Engineer: The target is the IPT/TIG domain of human Plexin-B3: PSIDAVEPLTGPPEGGLALTILGSNLGRAFADVQYAVSVASRPCNPEPSLYRTSARIVCVTSPAPNGTTGPVRVAIKSQPPGISSQHFTYQ

The starting antibody Fv, numbered sequentially along each chain, is: VH: EVQLVQSGAEVKKPGESLKISCKGSGYIFEVYTLGWVRQMPGKGLEWMGLIDPFTSKTEYSPSFQGQVTISADKSITTAYLQWSSLKASDTAMYYCARYLNLLRGLPGSWGQGTLVTVSS VL: DIVMTQTPLSSPVTLGQPASISCRSSQSLLHSDGITYLSWLQQRPGQPPRLLIYEVSKRASGVPDRFSGSGAGTDFTLKISRVEAEDVGVYYCMQTLQRPVTFGGGTKVEIK

A model of the two together, with the target as the first chain:
């Protein structure tokens, strides 16, 4: 997986933000990504109706302490993980 | 800074066609859903529909289904609202709005509006 | 469609005094995710709408703390603790629980 863009780069500590991940090789079907996404080491739950094969994952952020920051990670089985150059911050 | 800049005011006659535009800047255009809201003179707000610029998929309020066409051209970061045949009752202010990336999405950034006047 | 009913239609207020606006929805705006999808918009004269409050009580960025929202289920209130001249305009409640998105009829706040 390769991550080209993440939007937005901040969201509330309570979670529930729809985070858009654009890239390439982001799975071949929703099942490949269903549990594959983390944001600042917290789960981000993909929305199946908004998934576009290989190209787009939209996931809902989980709660995290205010100030938590880190990259988006897409870890698909048997492949090196995609890691964003952009960092997301809960604030 | 997120900006939505709409095309200028229009004065038209019944039966004419019209396409008004909403150009987004300061964000990644195809990430966010973009919607249209009508405000008839002296009246409240009416949601018309929206478009996902990534897929070009649209959704319309039942009141506007078949009455207008919503489209987008992501290469120039622009959304459109168009009529094939205007009626006097289409006289209104039209706003575009960008939806926030919260679950259930809500229109958080608004264009300045386009006044459309349709009179014989 | 979810019908949104606002009262009053007009709210003339003396500068510095509070204002209170009510909104009632035809069904609960509480989603199974625990979030209530009720927002408030402000439209100053000659301007586009502006998001004030979302999720009942959360202020949007740049909104002064004199604006507060409350409520649950089907009954919601927007309060302005001390009305200022810049608060003149029309206020709308809005639901985004389901589509079509629907708005209250608006409440005009004006200085008497």
């Amino acid at each position: 997986p390769s991550i080209d863009a993440v939007e937005p780069l901040t969201g509330p500590p309570e979670g529930g933000l729809a985070l858009t991940i654009l890239g390439s090789n982001l799975g071949r079907a929703f099942a490949d990504v269903q549990y594959a996404v983390s944001v600042a080491s917290r789960p981000c739950n993909p929305e199946p109706s908004l998934y576009r094969t290989s190209a787009r994952i939209v996931c809902v952020t989980s709660p995290a302490p205010n100030g938590t920051t880190g990259p988006v990670r897409v870890a698909i089985k048997s492949q090196p993980p995609g890691i964003s150059s952009q960092h997301f911050t809960y604030q | 800074e997120v900006q939505l800049v709409q095309s200028g005011a229009e004065v038209k006659k019944p039966g004419e066609s019209l396409k008004i535009s909403c150009k987004g800047s300061g964000y990644i255009f195809e990430v966010y859903t973009l919607g249209w809201v009508r405000q008839m003179p002296g009246k409240g707000l009416e949601w018309m529909g929206l478009i996902d610029p990534f897929t070009s998929k649209t959704e319309y309020s039942p009141s506007f289904q078949g009455q207008v066409t919503i489209s987008a051209d992501k290469s120039i970061t622009t959304a459109y609202l168009q009529w094939s045949s205007l009626k006097a009752s289409d006289t209104a202010m039209y706003y575009c709005a960008r939806y926030l990336n919260l679950l259930r999405g809500l229109p958080g950034s608004w264009g300045q509006g386009t006044l459309v006047t349709v009179s014989s | 469609d979810i019908v949104m009913t606002q009262t009053p239609l007009s709210s003339p207020v003396t500068l510095g005094q509070p204002a209170s606006i009510s909104c009632r929805s035809s069904q609960s705006l509480l989603h199974s995710d625990g979030i209530t999808y009720l927002s408030w918009l402000q439209q100053r004269p000659g301007q586009p709408p502006r998001l004030l409050i979302y999720e009942v009580s959360k202020r949007a960025s740049g909104v002064p703390d004199r604006f507060s929202g409350s409520g649950a289920g089907t009954d919601f209130t927007l309060k302005i603790s001390r009305v200022e001249a810049e608060d003149v305009g029309v206020y709308y409640c809005m639901q985004t629980l389901q589509r079509p998105v629907t708005f209250g009829g608006g409440t005009k706040v004006e200085i008497k």

Analyst: All structures and effects on binding here are computed, with nothing measured in an assay.

Engineer: The first candidate combines heavy-chain p.Ile28Phe and p.Tyr99Arg with light-chain p.Leu30Val. The start has no reliable pose, so the old contacts are unknown. Hypothetically, is binding worse or better?

Analyst: Worse, by prediction. The pose remains uncertain, so no contact explains why. The start stays as the reference, our best design so far.

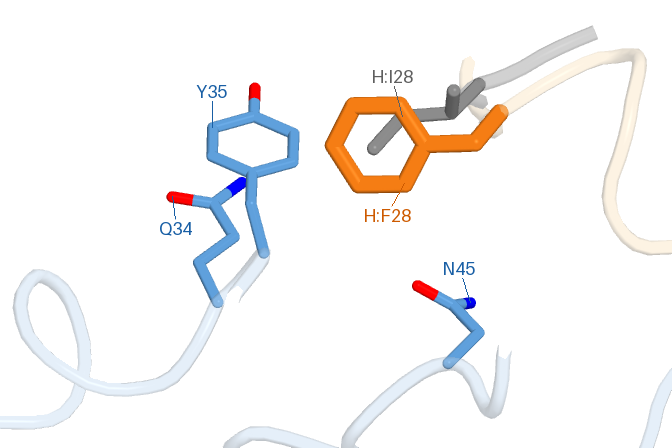
Heavy-chain p.Ile28Phe with target Gln34, Tyr35 and Asn45, the old binder overlaid on the new pose, shows the old side chain gray, the new orange and target residues blue. These views use one predicted model apiece and draw its polar contacts as dashes; the discussion ignores those that don't recur across predictions.

Engineer: Does heavy-chain p.Val31Trp, in CDR-H1, leave the target bound more firmly than the reference does?

Analyst: No, less firmly, as modelled. Tryptophan may be too bulky here, though without a dependable pose that is a guess.

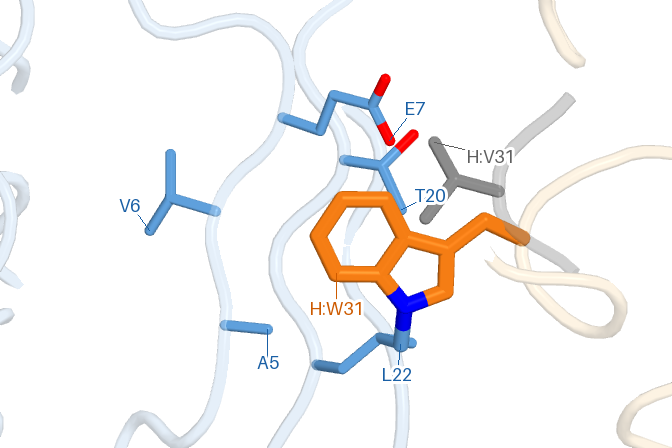
Heavy-chain p.Val31Trp is shown with target Glu7, Thr20 and Leu22.

Engineer: Would you expect two acidic changes in CDR-H3, heavy-chain p.Asn101Asp and p.Leu103Glu, to help engagement?

Analyst: No, they are predicted to hinder it. There are still no trustworthy contacts, and neither change can be blamed individually.

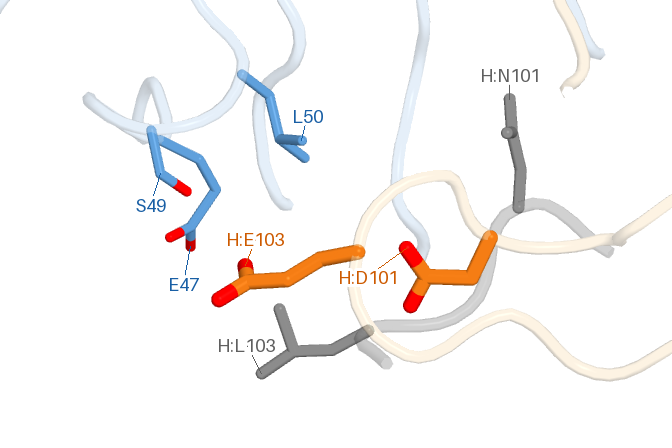
Heavy-chain p.Asn101Asp and p.Leu103Glu appear with target Glu47, Ser49 and Leu50, the old binder overlaid on the new pose.

Engineer: Would heavy-chain p.Tyr32Arg, p.Asn101Tyr and p.Leu102Ile together make binding worse or better?

Analyst: The prediction is worse. The antibody's placement is again unresolved, leaving the cause open.

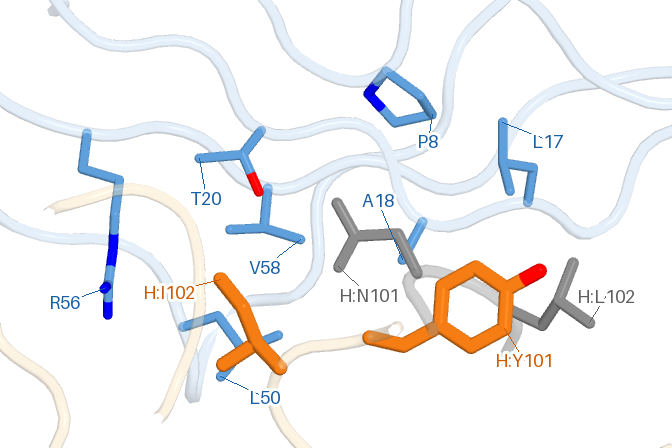
Heavy-chain p.Asn101Tyr and p.Leu102Ile are drawn with target residues including Pro8, Leu17 and Ala18.

Engineer: I'm curious whether heavy-chain p.Thr55Gln, a longer neutral side chain in CDR-H2, holds the target more firmly.

Analyst: No, the computed hold is less firm, with no settled pose to explain it. The start is still the reference.

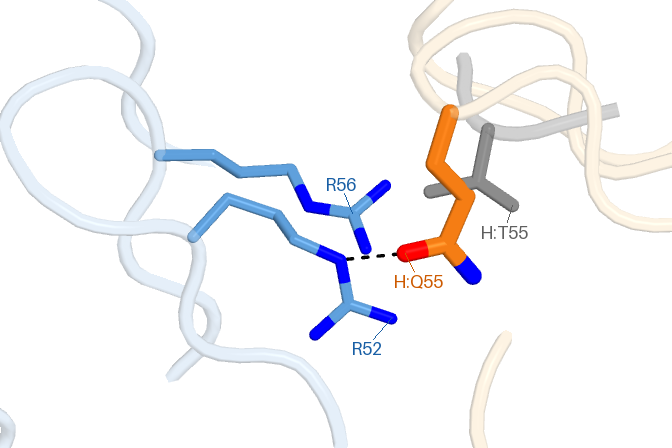
Heavy-chain p.Thr55Gln is shown with target Arg52 and Arg56.

Engineer: That threonine's contacts remain unknown. Would you expect heavy-chain p.Thr55Asp to help?

Analyst: Yes, it is expected to help. A credible pose emerges, with heavy-chain Asp55 resting against target Arg52 and forming a salt bridge. Since neutral glutamine fares worse, the negative charge probably matters. This becomes the reference.

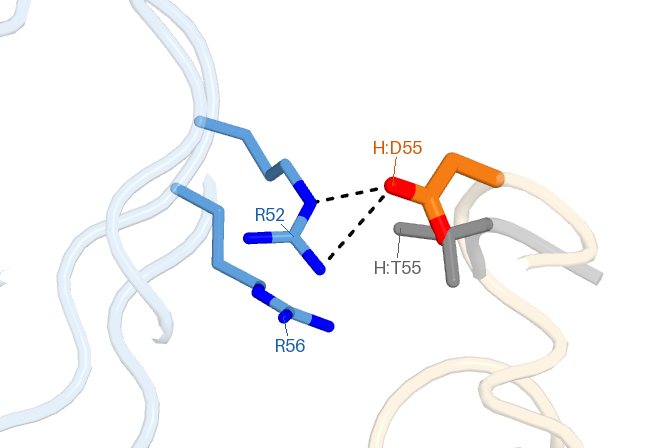
Heavy-chain p.Thr55Asp is shown with target Arg52 and Arg56.

Engineer: Heavy-chain Val31 lies against target Glu7 and Thr20. Hypothetically, would p.Val31Ala make binding worse or better?

Analyst: Neither, as the prediction is about the same. Alanine keeps both contacts and adds a backbone hydrogen bond to target Thr20. Elsewhere, light-chain Lys58 gains a salt bridge with target Glu14, while heavy-chain Leu103 loses contact with target Ala18. These may offset each other, and the reference keeps valine.

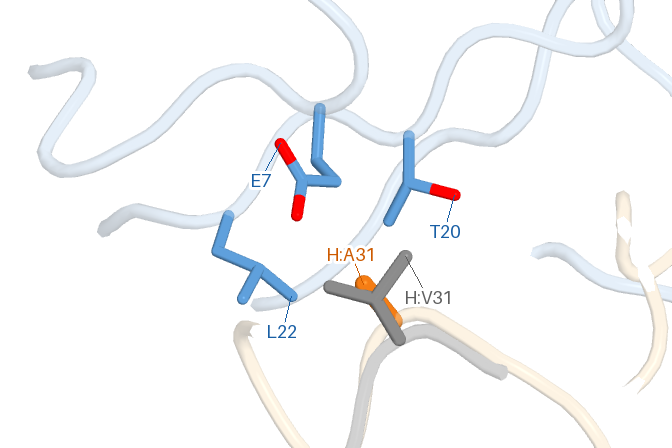
Heavy-chain p.Val31Ala appears with target Glu7, Thr20 and Leu22.

Engineer: Next come heavy-chain p.Lys57Glu, p.Leu103Arg and p.Arg104Lys. The old lysine sits near the similarly charged target Arg52, the leucine touches target Ala18, Glu47 and Leu50, and the arginine has no lasting target contact. Is the target held more firmly?

Analyst: Yes, slightly more firmly in the model, and all three carry forward. Heavy-chain Glu57 forms a salt bridge with target Arg52, heavy-chain Arg103 meets target Val60, and heavy-chain Lys104 finds no steady partner. Relief of charge repulsion could contribute, but that change is not isolated.

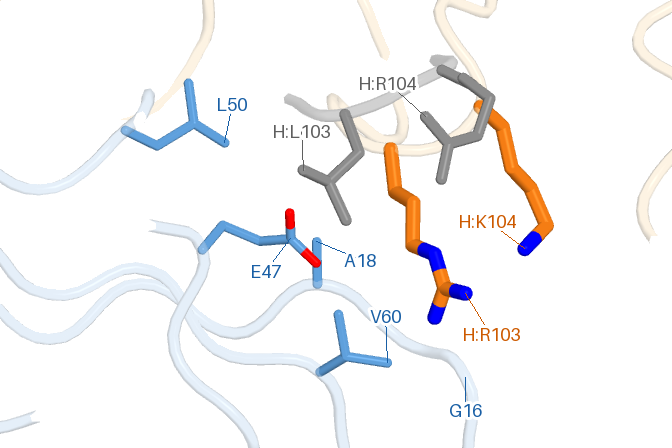
Heavy-chain p.Leu103Arg and p.Arg104Lys are drawn with target Ala18, Glu47, Leu50 and Val60.

Engineer: Consider heavy-chain p.Ile28His, p.Val31Tyr and p.Arg103Trp. The isoleucine grazes target Glu7, the valine contacts target Glu7 and Thr20, and the arginine leans on target Val60. Should these aromatic replacements help engagement?

Analyst: No, they are predicted to hinder it greatly, and the pose becomes unreliable. Crowding at heavy-chain position 31 would fit the earlier tryptophan result, though any of the three could be responsible. The reference stands.

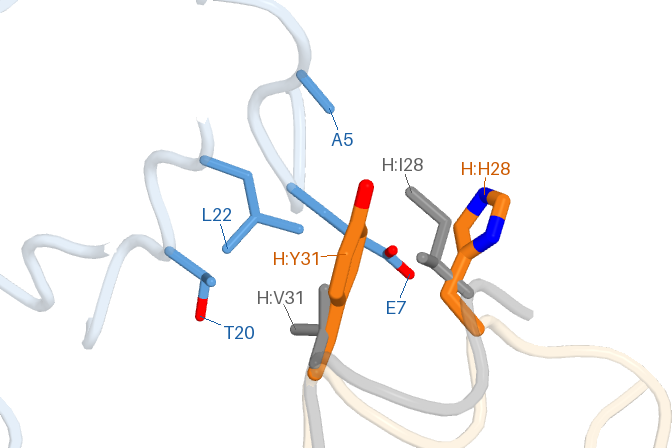
Heavy-chain p.Ile28His and p.Val31Tyr appear with target Ala5, Glu7, Thr20 and Leu22.

Engineer: Another candidate replaces that same valine and arginine through heavy-chain p.Val31Ala and p.Arg103Leu, and adds heavy-chain p.Asn101Pro, where asparagine only brushes target Ala18. Is binding worse or better?

Analyst: Better, by prediction, making this the reference. Heavy-chain Pro101 nestles against target Pro8 and Leu17, and its backbone hydrogen-bonds to that of target Ala18. Heavy-chain Ala31 touches target Thr20 and makes a backbone hydrogen bond to it, while heavy-chain Leu103 contacts target Glu47 and Val60. Heavy-chain Ile28 and Glu30 gain backbone hydrogen bonds to target Glu7 and Arg56 respectively, though Glu30 loses contact with target Leu22.

Proline may stiffen CDR-H3 in a shape that suits this nonpolar patch. Still, the credit belongs to the set, as only the alanine has appeared alone, with little effect.

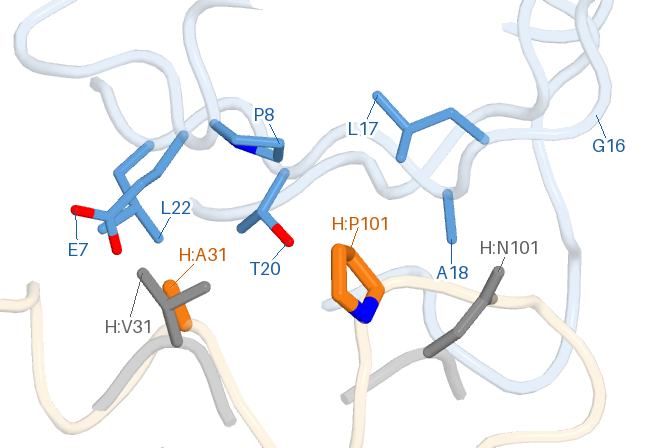
Heavy-chain p.Asn101Pro and p.Val31Ala are shown with target Pro8, Leu17, Ala18 and Thr20.

Engineer: Light-chain Thr96, in CDR-L3, makes no consistent contact with the target. Does p.Thr96Ser give a firmer hold?

Analyst: Yes, the computed hold is slightly firmer, so it joins the reference. Serine has no consistent contact either, so the interface does not explain the gain.

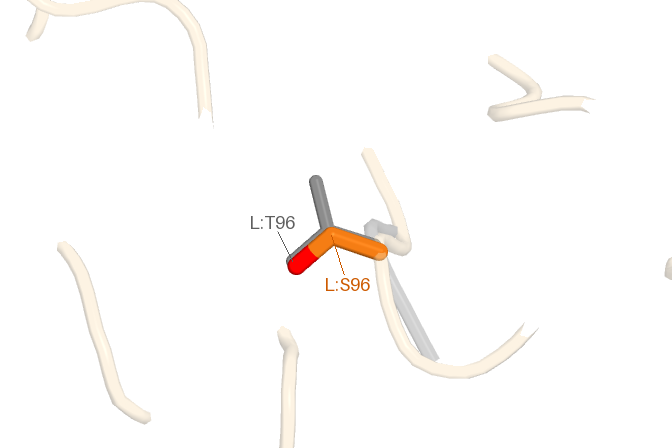
Light-chain p.Thr96Ser is shown with no target residue near enough to draw.

Engineer: Heavy-chain Asp55 lies against target Arg52 in a salt bridge. Would you expect p.Asp55Tyr to help?

Analyst: No, it is expected to hinder engagement severely, and no dependable pose remains. Losing the charge pair is the likely cause, perhaps compounded by the ring's bulk. Aspartate stays.

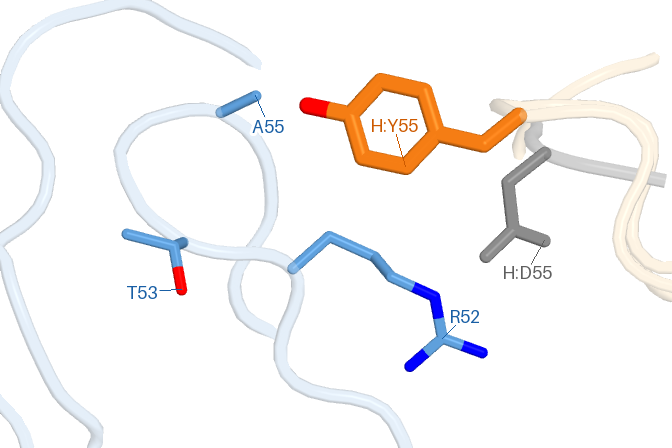
Heavy-chain p.Asp55Tyr appears with target Arg52, Thr53 and Ala55.

Engineer: What about heavy-chain p.Ala31Tyr with p.Asp55Lys? In the reference, the alanine touches target Glu7 and Thr20, with a backbone hydrogen bond to the latter, and the aspartate pairs with target Arg52. Is binding worse or better?

Analyst: Far worse in the prediction, with the antibody no longer reliably placed. Lysine could repel target Arg52 and tyrosine could crowd the target's strands, but their effects cannot be separated. Neither is kept.

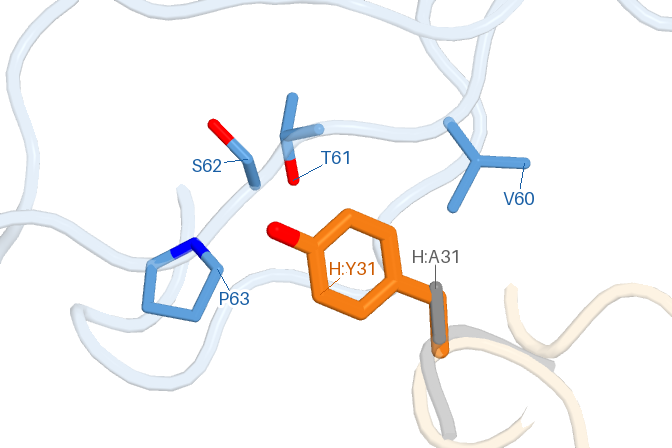
Heavy-chain p.Ala31Tyr appears with target Val60, Thr61, Ser62 and Pro63, the old binder overlaid on the new pose.

Engineer: Take heavy-chain p.Glu57Lys with light-chain p.Val101Leu. The glutamate has a salt bridge with target Arg52, while the valine, in CDR-L3, has no stable target contact. Is the target bound more firmly?

Analyst: Yes, far more firmly as modelled, and both changes enter the reference. The contacts do not explain it: lysine puts a positive charge back beside target Arg52, and leucine makes no stable target contact. Leucine might support the binding loops indirectly, but neither change is isolated.

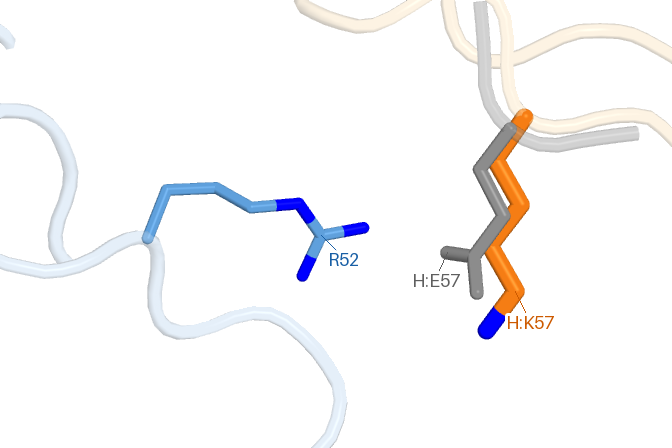
Heavy-chain p.Glu57Lys is shown with target Arg52.

Engineer: Which candidate is best overall?

Analyst: That last one, which has a confident interface and is predicted to bind far better than the start. It carries heavy-chain p.Val31Ala, p.Thr55Asp, p.Asn101Pro and p.Arg104Lys, plus light-chain p.Thr96Ser and p.Val101Leu.

Its sequence is: VH: EVQLVQSGAEVKKPGESLKISCKGSGYIFEAYTLGWVRQMPGKGLEWMGLIDPFDSKTEYSPSFQGQVTISADKSITTAYLQWSSLKASDTAMYYCARYLPLLKGLPGSWGQGTLVTVSS VL: DIVMTQTPLSSPVTLGQPASISCRSSQSLLHSDGITYLSWLQQRPGQPPRLLIYEVSKRASGVPDRFSGSGAGTDFTLKISRVEAEDVGVYYCMQSLQRPLTFGGGTKVEIK

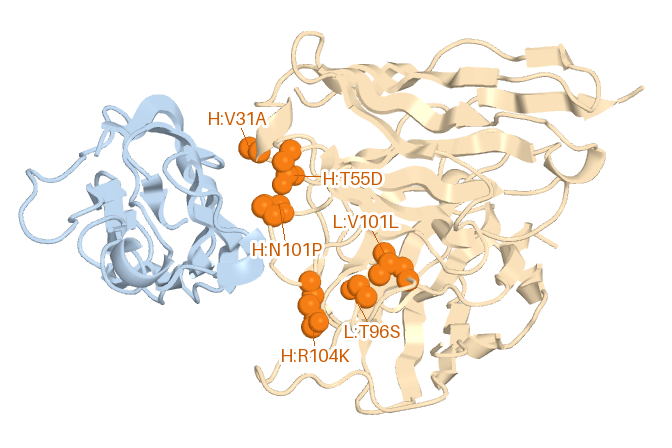
The whole final complex shows the target in pale blue, the binder in pale orange and side chains that differ from the start as orange spheres.

Engineer: What does this target want from a binder?

Analyst: The predictions favor acidic side chains facing its arginines. The clearest case is heavy-chain Asp55 against target Arg52. Nearby, heavy-chain Asp52 forms salt bridges with target Arg52 and Arg56, and heavy-chain Phe54 lays its ring against those arginines and target Leu22 and Ala55.

In CDR-H1, they favor a small residue at heavy-chain position 31, against target Glu7 and Thr20. Around it, heavy-chain Ile28 touches target Glu7, heavy-chain Tyr32 hydrogen-bonds to that glutamate, and heavy-chain Glu30 meets target Leu22. In CDR-H3, they favor nonpolar heavy-chain Pro101 by target Pro8, Leu17 and Ala18, and heavy-chain Leu103 by target Glu47 and Val60, although that evidence comes from combined changes. Light-chain Lys58 adds a salt bridge with target Glu14.

The predictions argue against large aromatics at heavy-chain position 31, and against threonine, glutamine, tyrosine or probably lysine in place of heavy-chain Asp55. They do not require every possible charge pair, since the best candidate has heavy-chain Lys57 beside target Arg52, and they suggest that conservative CDR-L3 changes can help without steadily touching the target.